Scientist: The target is an ester cyclase from Streptomyces: MTDLDAVRRDRGTAEDTVRRFFTTLTAPGEPPPLNDLLDEDAHSHDPMNPQDTIGLDNIRAEHRMWHAAFDAAFAVEDLLAQGDRACARWTWRATHTGEFLGIAPTGRRVAMTGTTFFRLGADGKITELWWQHDQLGLMEQLGALDELEQ

The starting minibinder is: RQDLKLLFVALYASLYAAKRMPKGGSFVVEITLDNPNGTTFEAHVRREDDGSVSVDVYDADGNFLASTSVPDSASGDEDIALIKALAREVLR

Here is the predicted structure of the unmutated complex.
Amino acid sequence: MTDLDAVRRDRGTAEDTVRRFFTTLTAPGEPPPLNDLLDEDAHSHDPMNPQDTIGLDNIRAEHRMWHAAFDAAFAVEDLLAQGDRACARWTWRATHTGEFLGIAPTGRRVAMTGTTFFRLGADGKITELWWQHDQLGLMEQLGALDELEQ
Amino acid sequence: RQDLKLLFVALYASLYAAKRMPKGGSFVVEITLDNPNGTTFEAHVRREDDGSVSVDVYDADGNFLASTSVPDSASGDEDIALIKALAREVLR
């Protein structure tokens, strides 16, 4: 028999952690540390990267690179959480203000949509996350694909 | 054409991953296109001792298709142009 209060606490804890994760990523200035939200050995999977990003410091460095290139915010559109799992559907909107993958700042307003699936540990911290986002659409908006088929 | 765009993005991401690794480092990435045949390539990516990045592309049978070398001094515009040319050659 599942304790209804325990189930509600688990869903609320996972949901709260994930919402705080995205709020932290949208904070102005340098992104704050993710120590309270991510496990020190967390794994981040992003199809854009040939290799997974392993460990809190490396994940923080990856997000810092994005933050340096874009003035951006996430909007969480849907969030589902159950037990130690959660999934967020989001929209990311940004202005291209710094260098991104060799591309000089264009000043363009860009947007992409995506999802992130999360696994949390027994202590409520994120241990693993999987990104899916529209990298092709982003590169098109930045002009990187201009005249490719000519 | 979607194949060309997907290949470009995969190769360009591989270039920038290579720029972040130590000189002399290398990796192999498998690129599968979203088409009915599931066309697959292998990109062999090396950061040379002079900082340049070599990208050699092979088909699923191991046949060499095309390569490029991106100088360490290349601008972002040059990076884009070189990877576009590589992607076009691979799909020719």

All structures and outcomes here are computed predictions, not measurements.

Does valine in place of the binder's Phe8 improve recognition of the target?

Colleague: No, predicted recognition worsens relative to the start. Phe8, in the binder's first helix, rests against target Leu145 and Leu148. Valine still reaches both, but probably fills the space less well than the ring. Binder Leu6 and Val9 pick up contacts, while binder Lys84 loses touch with target Leu145. Phe8 stays.

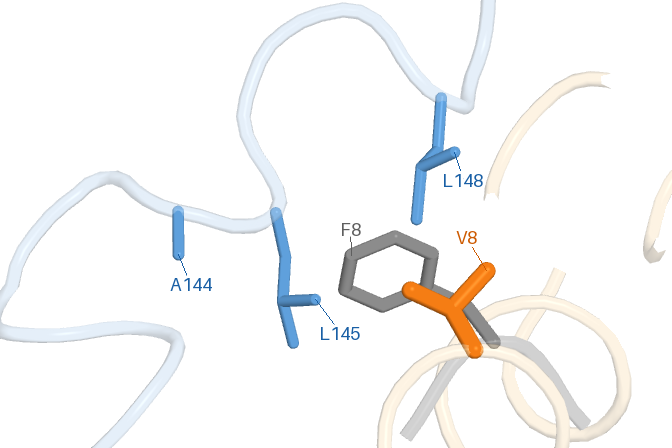
Valine (orange) in place of Phe8 (gray), with target Ala144, Leu145 and Leu148 (blue). In every panel, a dashed line is a polar contact in that particular model; some don't hold up in repeat predictions, and the text doesn't count them.

Scientist: Is a candidate with leucine in place of Lys84 and alanine in place of Arg88 likely to gain or lose affinity?

Colleague: Likely to lose it. From the binder's second helix, Lys84 hydrogen-bonds to the target backbone at Ala144 and Asp146, and Arg88 does so at Glu147 and Leu148. Leucine keeps only a contact with target Leu148, and alanine makes no lasting contact. Losing those bonds is a plausible cause, though the cost cannot be divided between the substitutions. Neither is kept.

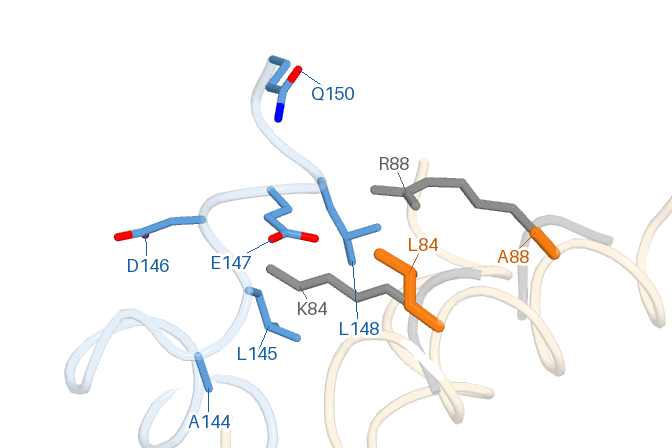
Leucine in place of Lys84 and alanine in place of Arg88, with target Ala144 through Leu148 and Gln150.

Scientist: Briefly, what do tyrosine in place of Leu4 and methionine in place of Arg20 do to binding?

Colleague: They are predicted to impair it severely. In the starting binder's first helix, Leu4 lies against target Leu148 and Glu149, and Arg20 against target Met65. This candidate cannot be placed reliably on the target, so there are no new contacts to explain the result. The start remains the best design so far.

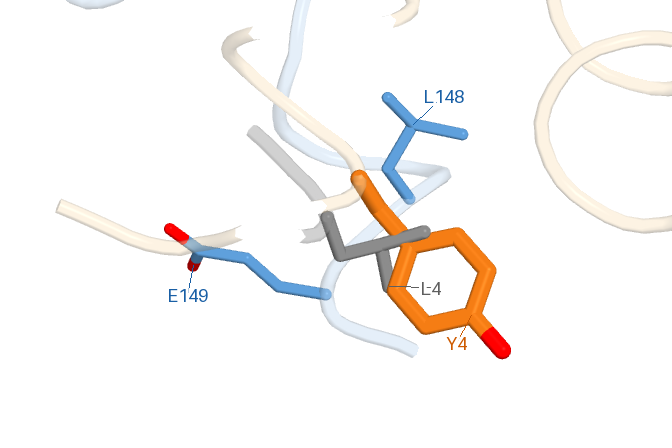
Tyrosine in place of Leu4, with target Leu148 and Glu149.

Scientist: Were the binder to carry serine in place of Arg1 and glutamate in place of Leu6, how would it fare?

Colleague: Likely better than the start. Position 1, in the binder's opening loop, bonds to target Glu149 through its backbone, so serine preserves that link. In the first helix, Leu6 only grazes target Leu136, whereas glutamate settles against it. Binder Phe8 also gains contact with target Ala144. Closer packing may help, but neither substitution can be credited alone. Both carry forward into the best design so far.

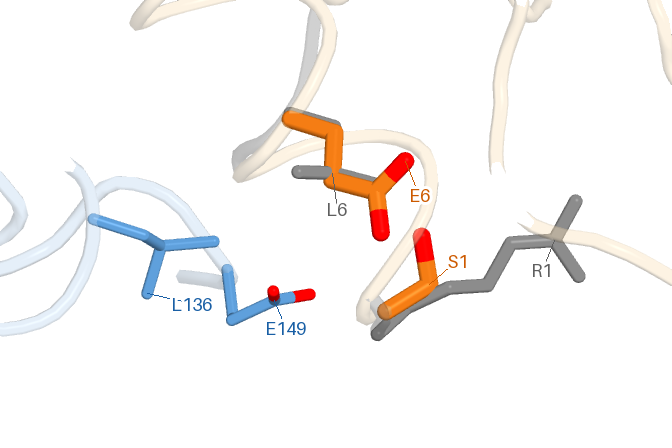
Serine in place of Arg1 and glutamate in place of Leu6, with target Leu136 and Glu149.

Scientist: Evaluate the effect on affinity of tryptophan in place of Lys84 in that design.

Colleague: Predicted affinity falls sharply. Tryptophan lies against target Leu148 and Glu149 but gives up lysine's bonds to the target backbone at Ala144 and Asp146. Binder Ser1 also loses its bond to target Glu149, and binder Leu4 and Lys5 lose target Leu148. A flexible chain ending in an amino group seems to suit this loop's carbonyls better than a bulky ring. Lys84 stays.

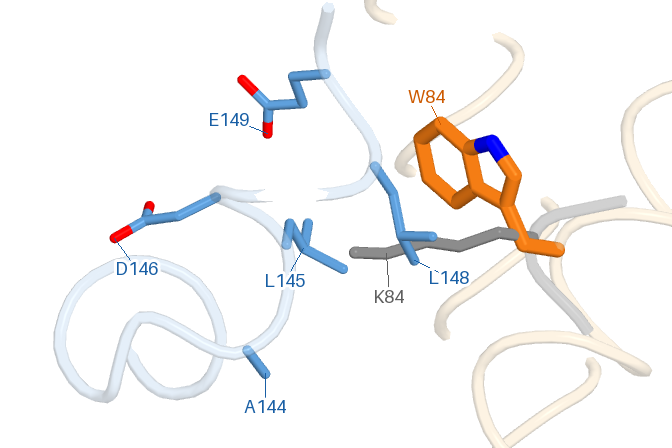
Tryptophan in place of Lys84, with target Ala144, Leu145, Asp146, Leu148 and Glu149.

Scientist: What is the binding consequence of serine in place of Gly76?

Colleague: Decline, by prediction. Gly76, in the binder's second helix, hardly reaches target Gly102. Serine touches it and hydrogen-bonds to its backbone, and binder Arg20 gains contact with target Met65. However, binder Lys84 loses its bond to target Ala144, so the new bond may come at the expense of a more useful one. Glycine is retained.

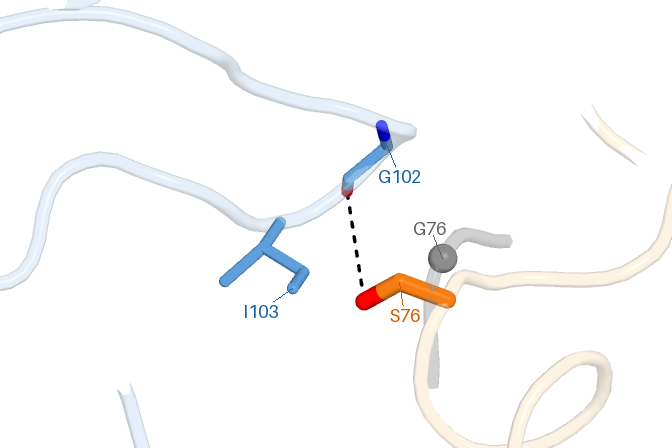
Serine in place of Gly76, with target Gly102 and Ile103.

Scientist: Do tryptophan in place of Ala13 and isoleucine in place of Ser14 improve recognition?

Colleague: No, predicted recognition is about the same. Both sit in the binder's first helix. Ala13 touches target Met48, and tryptophan extends this to target Trp66, Phe100, Leu101 and Gln135. Ser14 skims target Pro50, while isoleucine has no steady partner. Binder Tyr16 gains a bond to the backbone of target Leu101, and binder Phe27 loses target Gln51. The contacts do not explain why the wider reach brings no net benefit. Neither substitution is kept.

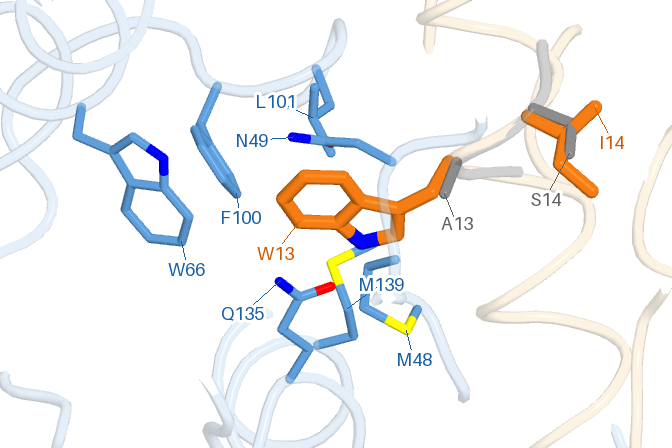
Tryptophan in place of Ala13 and isoleucine in place of Ser14, with target residues including Met48, Trp66, Phe100, Leu101 and Gln135.

Scientist: Assess whether leucine in place of Ile80 is likely to gain or lose affinity.

Colleague: Likely to gain. Ile80, in the binder's second helix, only brushes target Ile103 and Ala144. Leucine brushes just Ala144, and binder Phe8 loses its contact with that residue, so the contacts do not account for the gain. Leucine generally suits a helix better than beta-branched isoleucine, which might contribute. This candidate, with Ser1, Glu6 and Leu80, becomes the best design so far.

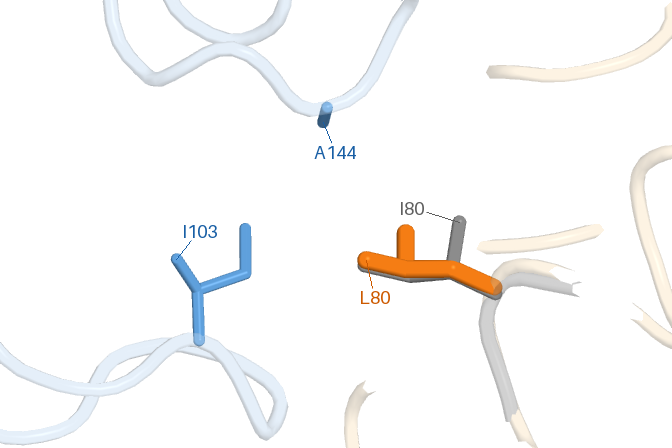
Leucine in place of Ile80, with target Ile103 and Ala144.

Scientist: Briefly: phenylalanine in place of Leu4, and binding?

Colleague: Greatly impaired, in the prediction. Binder Leu4 meets target Leu148 and Glu149, but phenylalanine meets only Leu148. Binder Ser1 loses its bond to target Glu149, and binder Arg88 its bonds to the target backbone at Glu147 and Leu148. The larger, rigid ring may nudge this loop away from its partners. Leu4 stays.

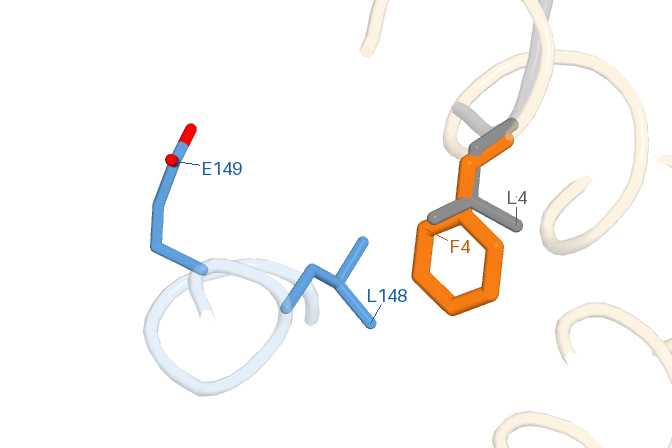
Phenylalanine in place of Leu4, with target Leu148 and Glu149.

Scientist: With threonine in place of Ser1 and glutamate in place of Gly76, how would the binder fare?

Colleague: Likely much worse than the best design so far. Threonine keeps the backbone bond to target Glu149. Glutamate goes beyond glycine's faint contact, meeting target Gly102 and Ile103 and bonding to the backbone of target Ala104. Despite some other added contacts, binder Ala13 loses target Met48 and binder Phe27 loses target Gln51. A side chain at 76 may shift how the binder sits, although threonine could share the blame. Both are dropped.

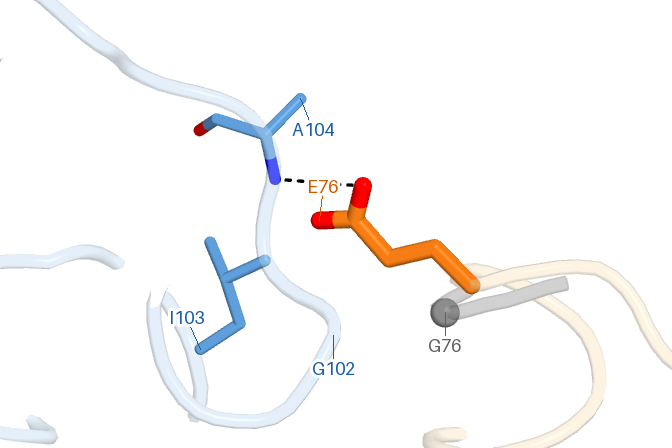
Glutamate in place of Gly76, with target Gly102, Ile103 and Ala104.

Scientist: Evaluate the effect on affinity of histidine in place of Arg20 and threonine in place of Arg88.

Colleague: Computed affinity drops steeply. In the best design so far, binder Arg20 hydrogen-bonds to target Asn49, while binder Arg88 bonds to the target backbone at Glu147 and Leu148 and leans on Gln150. Neither replacement holds a contact, probably because both are too short. Binder Ser1 and Leu4 also lose target Glu149. The two effects cannot be separated, and both arginines stay.

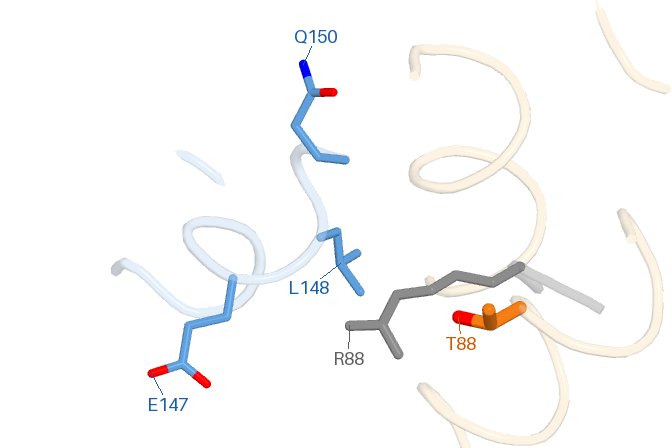
Threonine in place of Arg88, with target Glu147, Leu148 and Gln150.

Scientist: Sum up the binding consequence of valine in place of Lys84.

Colleague: A large predicted decline. Valine still touches target Leu148, but loses target Leu145 and the backbone bonds at Ala144 and Asp146. Binder Ser1 and Leu4 again part from target Glu149. Leucine, tryptophan and valine all miss lysine's bonds, which suggests that hydrophobic contact cannot stand in for them. Lysine is retained.

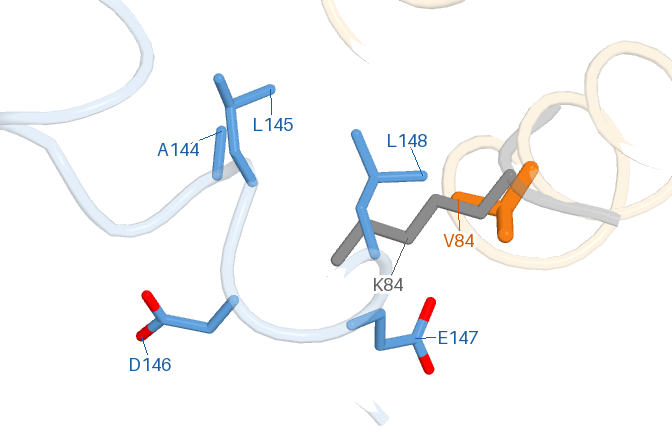
Valine in place of Lys84, with target Ala144 through Leu148.

Scientist: Does tyrosine in place of Gly76 confer improved recognition?

Colleague: No, modelled recognition is far worse. Tyrosine turns glycine's glancing contact with target Gly102 into a firm one, binder Phe8 gains target Ala144, and binder Arg20 gains target Met65. Those additions do not explain the loss. Still, every candidate with a side chain at 76 fares worse, so there may be little room beside this target loop. Gly76 stays.

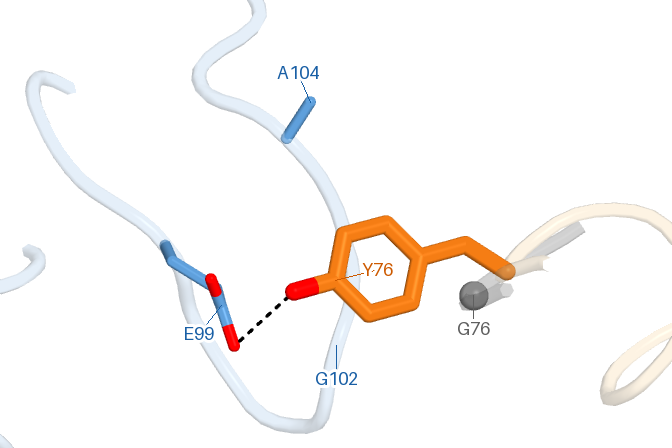
Tyrosine in place of Gly76, with target Glu99, Gly102 and Ala104.

Scientist: Is a candidate with serine in place of Ala13 likely to gain or lose affinity?

Colleague: Likely neither, as predicted affinity holds. Serine keeps alanine's contact with target Met48 and adds a hydrogen bond to target Gln135. That bond may only repay the cost of taking the hydroxyl out of water. Together with the tryptophan candidate, this suggests a tolerant position. Alanine remains.

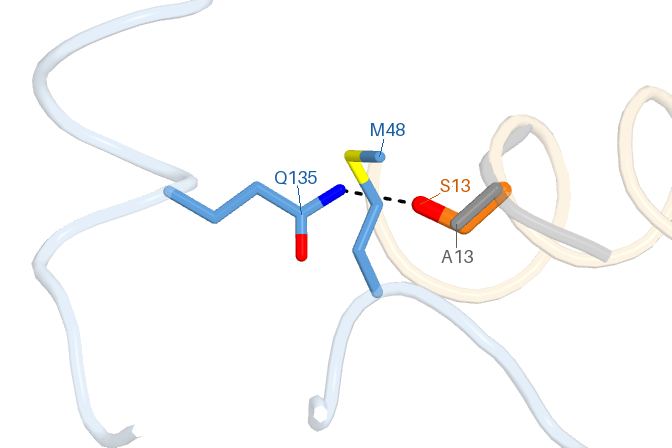
Serine in place of Ala13, with target Met48 and Gln135.

Scientist: Briefly, what does tyrosine in place of Lys5 do to binding?

Colleague: It is expected to impair it. Lys5, in the binder's first helix, lays its carbon chain against target Leu136, Leu145 and Leu148 and forms a salt bridge with target Glu140. Tyrosine touches target Leu145, Leu148 and Glu149 but loses Leu136 and the salt bridge. This spot appears to favor a greasy stem with a positive tip, and Lys5 stays.

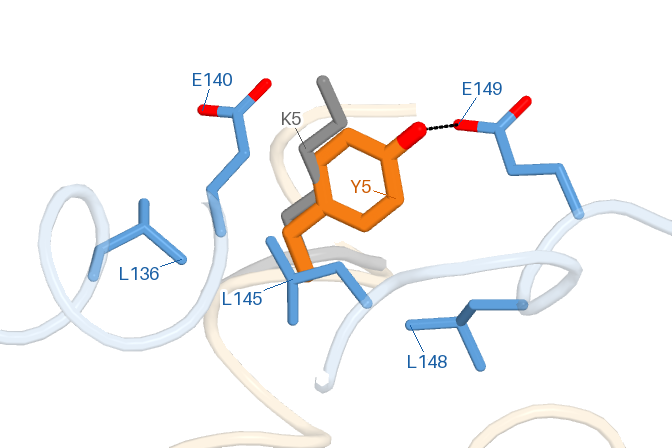
Tyrosine in place of Lys5, with target Leu136, Glu140, Leu145, Leu148 and Glu149.

Scientist: Which candidate is best overall?

Colleague: The one with serine in place of Arg1, glutamate in place of Leu6 and leucine in place of Ile80. It is predicted to be far better than the start, and its interface is modelled with confidence. Its sequence is: SQDLKELFVALYASLYAAKRMPKGGSFVVEITLDNPNGTTFEAHVRREDDGSVSVDVYDADGNFLASTSVPDSASGDEDLALIKALAREVLR

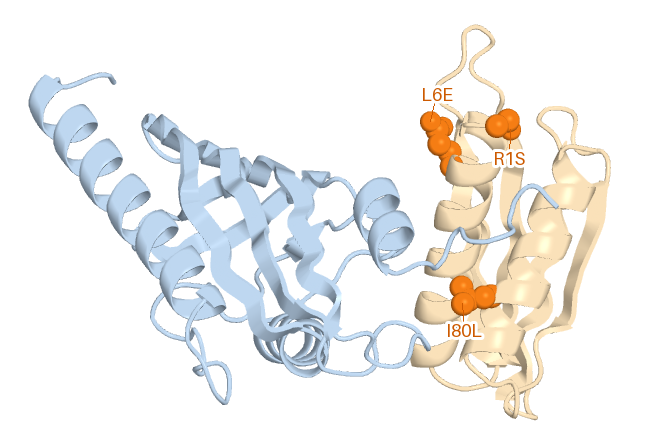
The final complex, with the target pale blue, the binder pale orange and the side chains that differ from the start as orange spheres.

Scientist: What does this target want from a binder?

Colleague: The predictions favor holding the target's terminal loop, Ala144 to Gln150, with both packing and hydrogen bonds. On the binder, that means leucine at 4 and phenylalanine at 8 against the loop's leucines, lysine at 5 to reach target Glu140 as well, and the long donors Lys84 and Arg88 for the loop's backbone. They also favor Ser1 and Glu6 as a pair, and leucine at 80.

Elsewhere in the modelled interface, binder Val9 meets the target helix around Leu136, binder Tyr12 and Tyr16 cover target Leu101, and binder Ala17, Phe27 and Val29 gather around target Pro50, though no candidate varies these. Binder Arg20 bonds to target Asn49, and both candidates that replace it fare much worse, each alongside another substitution.

The predictions argue against aromatic rings at 4 or 5, shrinking 8 to valine, hydrophobic replacements at 84, side chains at 76 and probably short residues at 88. Position 13 accepts extra contacts without benefit, so an added contact does not by itself mean better predicted binding.